Scientist: A loop histidine, followed by a leucine and a proline, stands out at this site on a YbgC/FadM family acyl-CoA thioesterase from Alphaproteobacteria. The target sequence is: MNNLSKSQAGNQTQNHIHALRVYWEDTDAAGIVYYANYLKYTERARSEILYAAGIDQTEMRETGGVVLAVRACNTEYHLPARLGDQLEVHTAVIAVKGASFELRQTVMRGIDALVVMDVRLACIDPISGKPARLPAQIKAVLSGTKV

The starting antibody Fv, with heavy (HC) and light (LC) chains each numbered sequentially, is: VH: QVQLQESGPGLVKPSETLSLTCTVSGGSISRRLVSWGWIRQPPGKGLEWIGSILNKGILFYNPSLKSRVTISVDTSKNQFSLKMNSMTAADTAVYYCARIERPPDDDYYSYSQAAVHYWGQGTLVTVSS VL: QSALTQPPSVSGAPGQRVAISCTGSSANIGGGYAVHWYQQLPRTAPKLLIYGDGNRASGVPDRFSGSQSGTSASLVITGLQPEDEADYFCQSSDYRRSAVVFGTGTKVTVL

Predicted complex (target, then binder):
Amino acid sequence: MNNLSKSQAGNQTQNHIHALRVYWEDTDAAGIVYYANYLKYTERARSEILYAAGIDQTEMRETGGVVLAVRACNTEYHLPARLGDQLEVHTAVIAVKGASFELRQTVMRGIDALVVMDVRLACIDPISGKPARLPAQIKAVLSGTKV
Amino acid sequence: QVQLQESGPGLVKPSETLSLTCTVSGGSISRRLVSWGWIRQPPGKGLEWIGSILNKGILFYNPSLKSRVTISVDTSKNQFSLKMNSMTAADTAVYYCARIERPPDDDYYSYSQAAVHYWGQGTLVTVSS
Amino acid sequence: QSALTQPPSVSGAPGQRVAISCTGSSANIGGGYAVHWYQQLPRTAPKLLIYGDGNRASGVPDRFSGSQSGTSASLVITGLQPEDEADYFCQSSDYRRSAVVFGTGTKVTVL
């Protein structure tokens, strides 16, 4: 059972962990995860952080008038994941700004880092497409997971 | 040339907390894709991995020790540390700090894992009443 | 608990061949994880000897070789020398526990 509300001060670990298994649908003919599917794994990890904090993304859009969108993604692929692997996506907050934030998400198999992904997200008004301020709820979650 | 040096007390009383520090020289503790870990060896016995940390927030601990172990990094001092609570005589061992990383020359499609490339000299910790 | 099994000791005369087995399970070696080997001379820290698919670490003589198949691995020393007298440990990972796992260790004695 994950306890997302607890964090340790200083140089202690504070990363969120999302566990998953690789299914055949994620893999290519060689039996390794198709590179684009890592974006889905990291997105699920980000969504789980919000859900654990009680944040409903549909309500955020419909009632709060904002959505979170990926603006940039830098991915380094170091080792492949394979069918049946059990993985963990570790998410750390790098930076939080008024309308955007940046995460480092690392796909782990055991103690080995397979993929390192730096993701910058922006809060936007989905109708106009213009930047909007991060809701206080989002800032609170990101402060609680910041390392 | 990367070098690792353990420091801390050589004697700990039962039920007390062991605190060891590893100072890294000849390289940065913030180097990407490198884990920093602790391994111990009771006198005359084999090696036991205690745990390791990759960057901040990516920690793995030996499940048999997990409840009493904390590993942390101080990037400003280029050091990482081990804290182990509730020490007993069974914890008497030589403690090594270690740099753990994927071996060079690995093919992307290999199913390889990290190895201990650099070991500290080791420090004997005795738990004595 | 999740130790890889090695014979406690092996011995040979100078010039002879010795082999050290390392037996694991489907959770480690059998899952395709590489087996690394370490040499530990008396009162010193271990040092990496063989890694990955039988690659020798820098400075390791070619009389040392490693291989793995199924749930087991083997370190072979040919042309045994007196300075090879040491403890040898295999190492893999246990993916069920997300843990580094070492073998029980083998003392090589040169007769």
């Amino acid at each position: 059972m994950n306890n997302l509300s607890k964090s340790q001060a200083g140089n202690q670990t504070q990363n969120h962990i999302h566990a998953l298994r690789v299914y055949w649908e994620d893999t290519d003919a060689a039996g390794i995860v198709y590179y684009a599917n890592y974006l889905k794994y990291t997105e699920r990890a980000r969504s789980e952080i919000l859900y654990a904090a009680g944040i409903d993304q549909t309500e955020m859009r419909e009632t709060g008038g904002v959505v979170l969108a990926v603006r940039a993604c830098n991915t380094e692929y170091h080792l492949p994941a394979r069918l049946g692997d059990q993985l963990e996506v570790h998410t750390a907050v790098i930076a939080v700004k008024g309308a955007s934030f940046e995460l480092r998400q690392t796909v782990m198999r055991g103690i080995d880092a397979l993929v390192v992904m730096d993701v910058r997200l922006a809060c936007i008004d989905p109708i106009s497409g213009k930047p909007a301020r991060l809701p206080a709820q989002i800032k609170a979650v990101l402060s609680g997971t910041k390392v | 040339q990367v070098q690792l040096q353990e420091s801390g007390p050589g004697l700990v009383k039962p039920s007390e907390t062991l605190s060891l520090t590893c100072t890294v020289s000849g390289g940065s503790i913030s180097r990407r894709l490198v884990s920093w870990g602790w391994i111990r060896q009771p006198p005359g016995k084999g090696l036991e991995w205690i745990g390791s940390i990759l960057n901040k927030g990516i920690l793995f601990y030996n499940p048999s020790l997990k409840s009493r172990v904390t590993i942390s990094v101080d990037t400003s001092k280029n050091q990482f540390s081990l804290k182990m609570n509730s020490m007993t005589a069974a914890d008497t061992a030589v403690y090594y700090c270690a740099r753990i990383e994927r071996p060079p020359d690995d093919d992307y499609y290999s199913y390889s894992q990290a190895a201990v490339h650099y070991w500290g000299q080791g420090t004997l910790v005795t738990v004595s009443s | 608990q999740s130790a890889l099994t090695q014979p406690p000791s092996v011995s040979g005369a100078p010039g002879q061949r010795v082999a050290i087995s390392c037996t694991g399970s489907s959770a480690n070696i059998g899952g395709g994880y590489a087996v690394h080997w370490y040499q530990q001379l008396p009162r010193t820290a271990p040092k990496l000897l063989i890694y990955g698919d039988g690659n020798r670490a820098s400075g390791v003589p070619d009389r040392f070789s490693g291989s793995q198949s199924g749930t087991s691995a083997s370190l072979v020393i040919t042309g045994l020398q007196p300075e090879d007298e040491a403890d040898y440990f295999c190492q893999s990972s246990d993916y069920r526990r997300s843990a580094v796992v070492f073998g029980t260790g083998t003392k090589v004695t040169v007769l």

Colleague: That histidine is target H78. All the structures and binding outcomes here come from computation, not measurement.

Scientist: What happens with HC R32->L in CDR-H1 and HC Y108->I in CDR-H3?

Colleague: The mutant ranks far worse. Originally, HC R32 forms a salt bridge with target E76, and HC Y108 lies against target H78, L79 and P80. The replacements remove a charge and a broad ring together, and no reliable pose emerges.

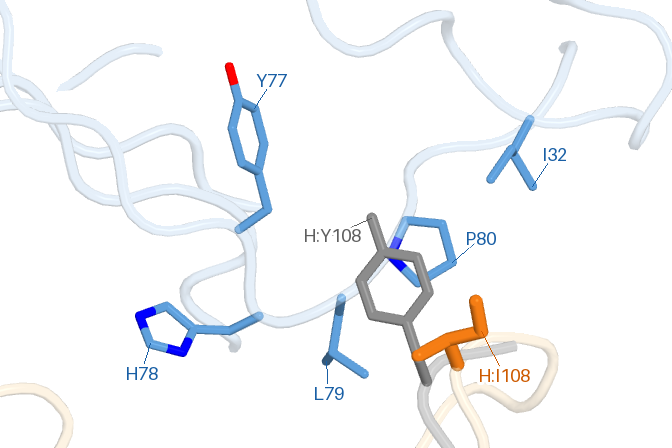
HC Y108->I near target H78, L79 and P80, with the old side chain gray, the new one orange and target residues blue. Dashes in these pictures mark polar contacts in a single prediction; only those that persist from model to model count as bonds in the text.

Scientist: And HC A114->T in CDR-H3 with LC S98->R in CDR-L3?

Colleague: They are predicted to be neutral, so neither is kept. LC S98 only grazes target G110 and I111, whereas arginine pairs with target E88, and HC R32 picks up contacts too. However, HC 114 loses its backbone hydrogen bond to target D112. The gains and loss may cancel.

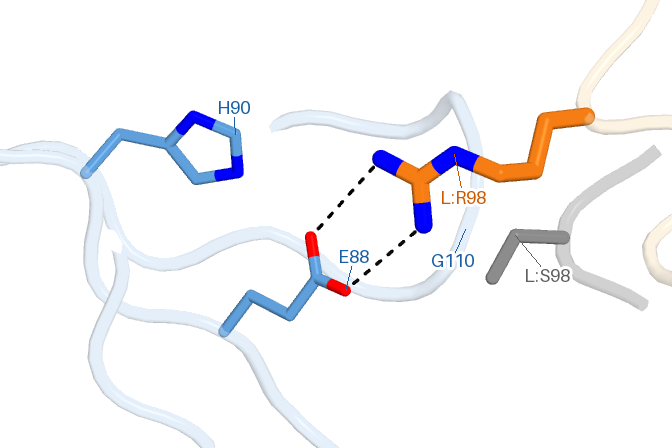
LC S98->R near target E88, H90 and G110.

Scientist: What about HC Y108->Q with its neighbor HC Y109->I?

Colleague: Computed binding drops sharply. Besides the packing of HC Y108, the starting design has HC Y109 against target I32, with a backbone hydrogen bond to target R82. Without these rings the complex cannot be placed confidently, suggesting that at least one supplies important surface.

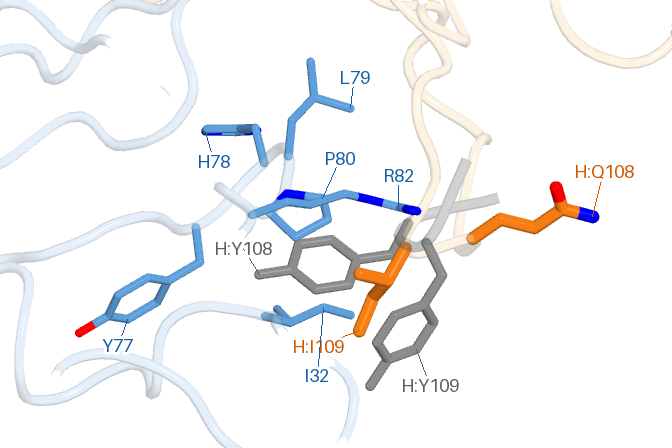
HC Y108->Q and Y109->I near target I32, H78, L79, P80 and R82.

Scientist: How do HC L33->P in CDR-H1 and HC S112->Q in CDR-H3 fare?

Colleague: They underperform badly in silico, leaving no dependable pose. HC L33 rests on target H78, while HC S112 only brushes target L79, R109 and D112. Proline could distort the loop, or glutamine could crowd the interface.

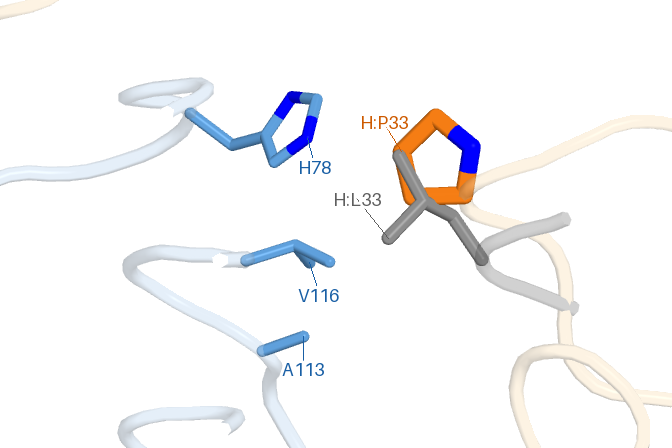
HC L33->P near target H78, A113 and V116.

Scientist: Suppose CDR-H2 takes HC N55->F and G57->D.

Colleague: This mutant ranks better and becomes the working design. HC N55 has no stable contact, but phenylalanine packs against target R104 and V116. Aspartate keeps glycine's backbone hydrogen bond to target N15, adds another, and packs against target T13 and N15. Either replacement could outweigh the packing lost between HC I58 and target M108, and between HC Y111 and target D85.

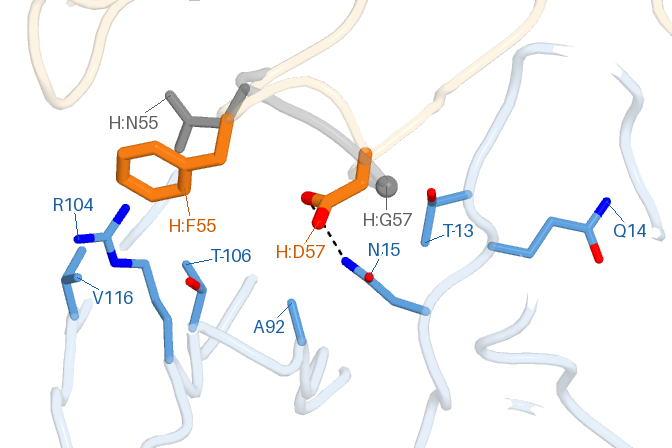
HC G57->D and N55->F near target T13, N15, R104 and V116.

Scientist: From there, what does HC L33->P do alongside HC D57->V?

Colleague: It is predicted to be strongly deleterious, with no trustworthy pose. Valine cannot make aspartate's side-chain hydrogen bond to target N15, and proline displaces the leucine on target H78. Both proline mutants fare badly, which casts suspicion on it, though neither isolates it.

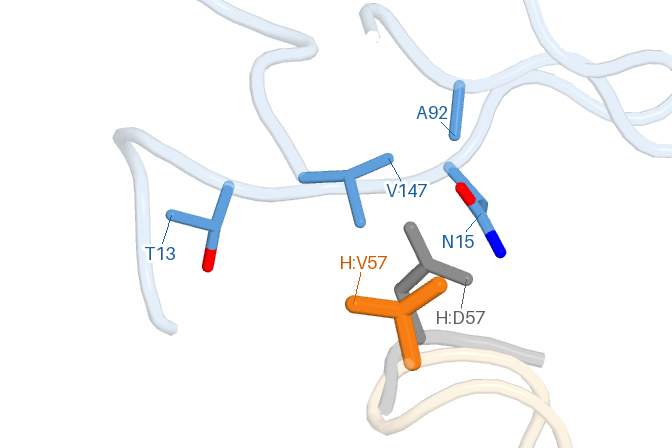
HC D57->V near target T13, N15 and A92.

Scientist: And HC R32->L alone?

Colleague: Computed binding goes down. Leucine removes a possible repulsion from target R104, but forfeits the salt bridge to target E76 and hardly touches anything. HC F55 also slips off target R104. The positive charge appears worthwhile despite its like-charged neighbor.

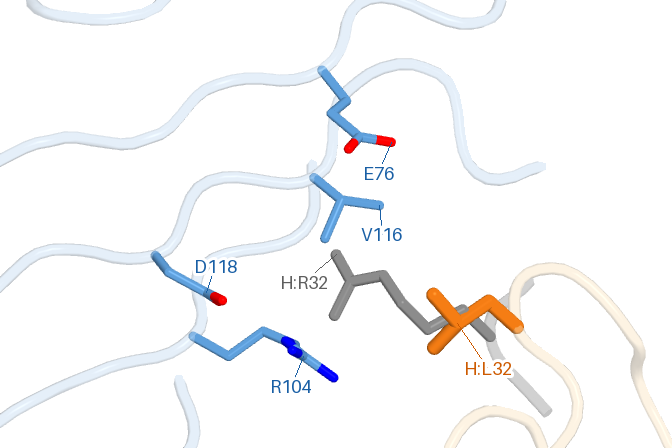
HC R32->L near target E76, R104, V116 and D118.

Scientist: What follows from HC I58->F in CDR-H2 with HC Y111->D in CDR-H3?

Colleague: The pair ranks far below the working design, and its placement is uncertain. HC I58 fits against target H90 and T106, where a ring may be too bulky. HC Y111 packs on target R82 and R109; aspartate could complement their charge but offers much less surface.

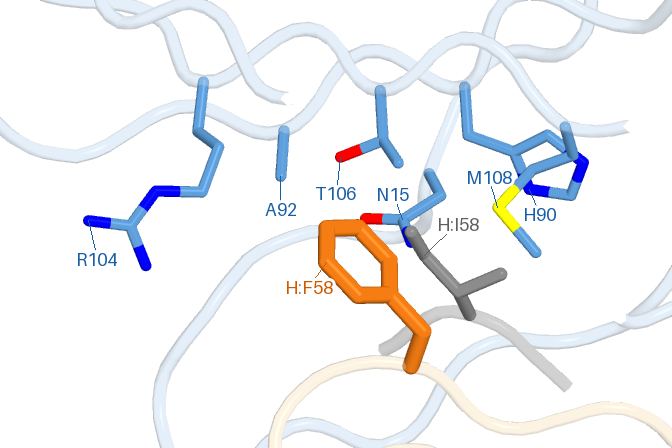
HC I58->F near target H90, T106 and M108.

Scientist: How about HC Q113->G in CDR-H3?

Colleague: It is predicted to strengthen binding and joins the working design. Both residues merely skim target D112, so the effect looks indirect. HC D57 gains a salt bridge to target R104, LC Y33 hydrogen-bonds to target D112, and HC R32 no longer sits close to target R104. Glycine may let the loops settle differently.

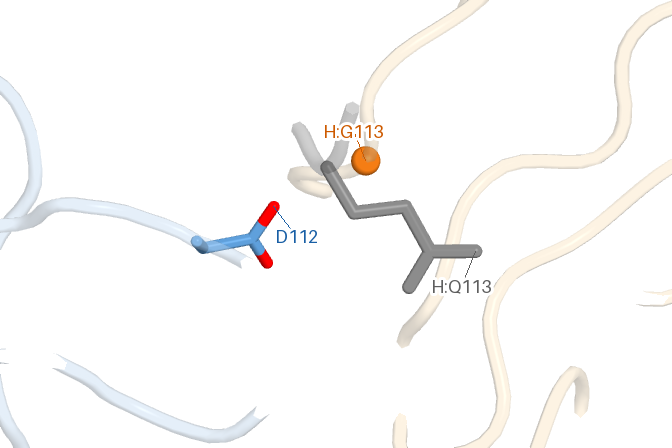
HC Q113->G near target D112.

Scientist: In the same loop, what of HC Y108->M and S110->E?

Colleague: That mutant underperforms in silico. Methionine scarcely reaches target L79 and P80, where tyrosine covers both plus target H78. HC 110 goes from grazing target R82 to grazing target L79, gaining no salt bridge. HC R102 also loses its hydrogen bond to the target H78 backbone, so the ring may help organize this patch.

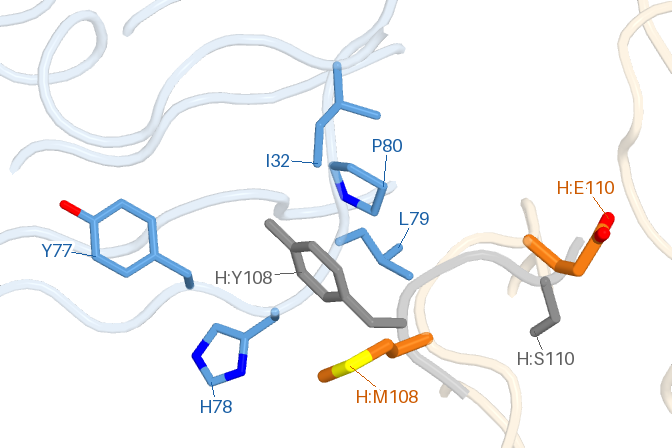
HC Y108->M and S110->E near target H78, L79 and P80.

Scientist: And HC L54->E with HC I58->Y in CDR-H2?

Colleague: These are predicted to weaken binding greatly, and no convincing pose remains. HC L54 packs on target M108, an unfavorable partner for a charge. Tyrosine again puts a ring where isoleucine meets target H90 and T106. Either could be responsible.

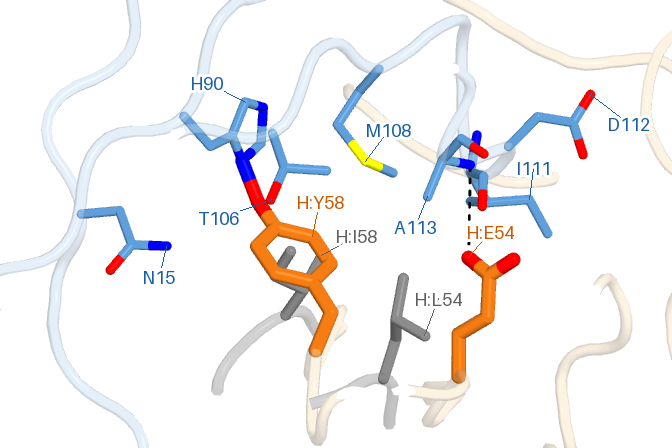
HC I58->Y and L54->E near target H90, T106 and M108.

Scientist: What does HC Y109->F do?

Colleague: It ranks about level, and tyrosine stays. Phenylalanine preserves the packing on target I32 and the backbone hydrogen bond to target R82, so the hydroxyl seems dispensable.

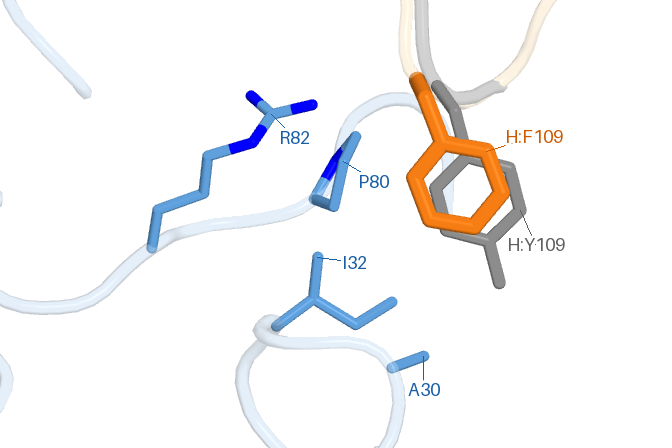
HC Y109->F near target I32, P80 and R82.

Scientist: What about HC L33->V with HC D57->G?

Colleague: The combination is predicted to be deleterious. Valine still packs on target H78, but glycine gives up the hydrogen bonds to target N15 and the salt bridge to target R104, which again lies near HC R32. The contacts implicate the lost aspartate, although valine may contribute.

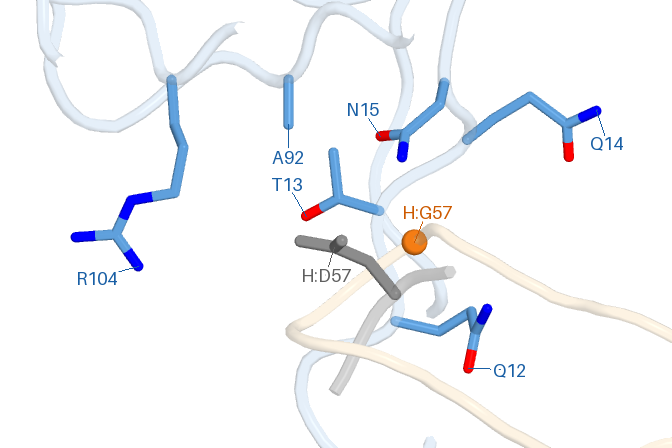
HC D57->G near target T13, N15 and R104.

Scientist: And HC L59->I in CDR-H2 with HC Y111->R in CDR-H3?

Colleague: This mutant outperforms the working design in silico, and both replacements are kept. HC 59 has no lasting contact either way. HC Y111 has none by this stage, while arginine packs on target R82 despite their like charges. LC V100 gains packing on target I111, and LC Y33 loses its bond to target D112. These contacts do not clearly explain the gain.

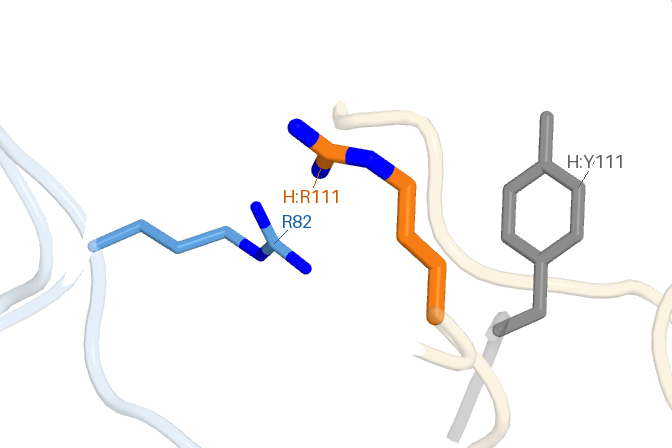
HC Y111->R near target R82.

Scientist: Which design comes out best overall?

Colleague: That one, carrying HC N55->F, G57->D, L59->I, Y111->R and Q113->G. It ranks far better than the start, with a confidently modelled interface. Its sequence is: VH: QVQLQESGPGLVKPSETLSLTCTVSGGSISRRLVSWGWIRQPPGKGLEWIGSILFKDIIFYNPSLKSRVTISVDTSKNQFSLKMNSMTAADTAVYYCARIERPPDDDYYSRSGAAVHYWGQGTLVTVSS VL: QSALTQPPSVSGAPGQRVAISCTGSSANIGGGYAVHWYQQLPRTAPKLLIYGDGNRASGVPDRFSGSQSGTSASLVITGLQPEDEADYFCQSSDYRRSAVVFGTGTKVTVL

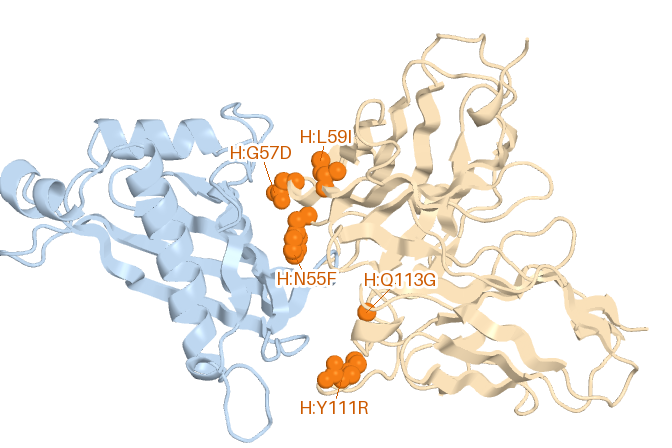
The whole final complex, with the target pale blue, the binder pale orange and side chains that differ from the start as orange spheres.

Scientist: So what does this target want from a binder?

Colleague: The predictions favor a positive charge at HC 32 for target E76 and D118, and aspartate at HC 57 for target N15 and R104, with phenylalanine at HC 55 covering target R104 and V116. They favor aliphatic side chains at HC 33, 54 and 58, against target H78, M108, and H90 with T106, respectively. In CDR-H3, they favor tyrosine at HC 108 over target H78, L79 and P80, tyrosine or phenylalanine at HC 109 against target I32, and glycine at HC 113. Arginine at HC 111 with isoleucine at HC 59 is favored only as a pair.

They argue against leucine at HC 32. More tentatively, because these come from paired replacements, avoid proline at HC 33, glutamate at HC 54, rings at HC 58, aspartate at HC 111, and losing the aspartate at HC 57 or the ring at HC 108.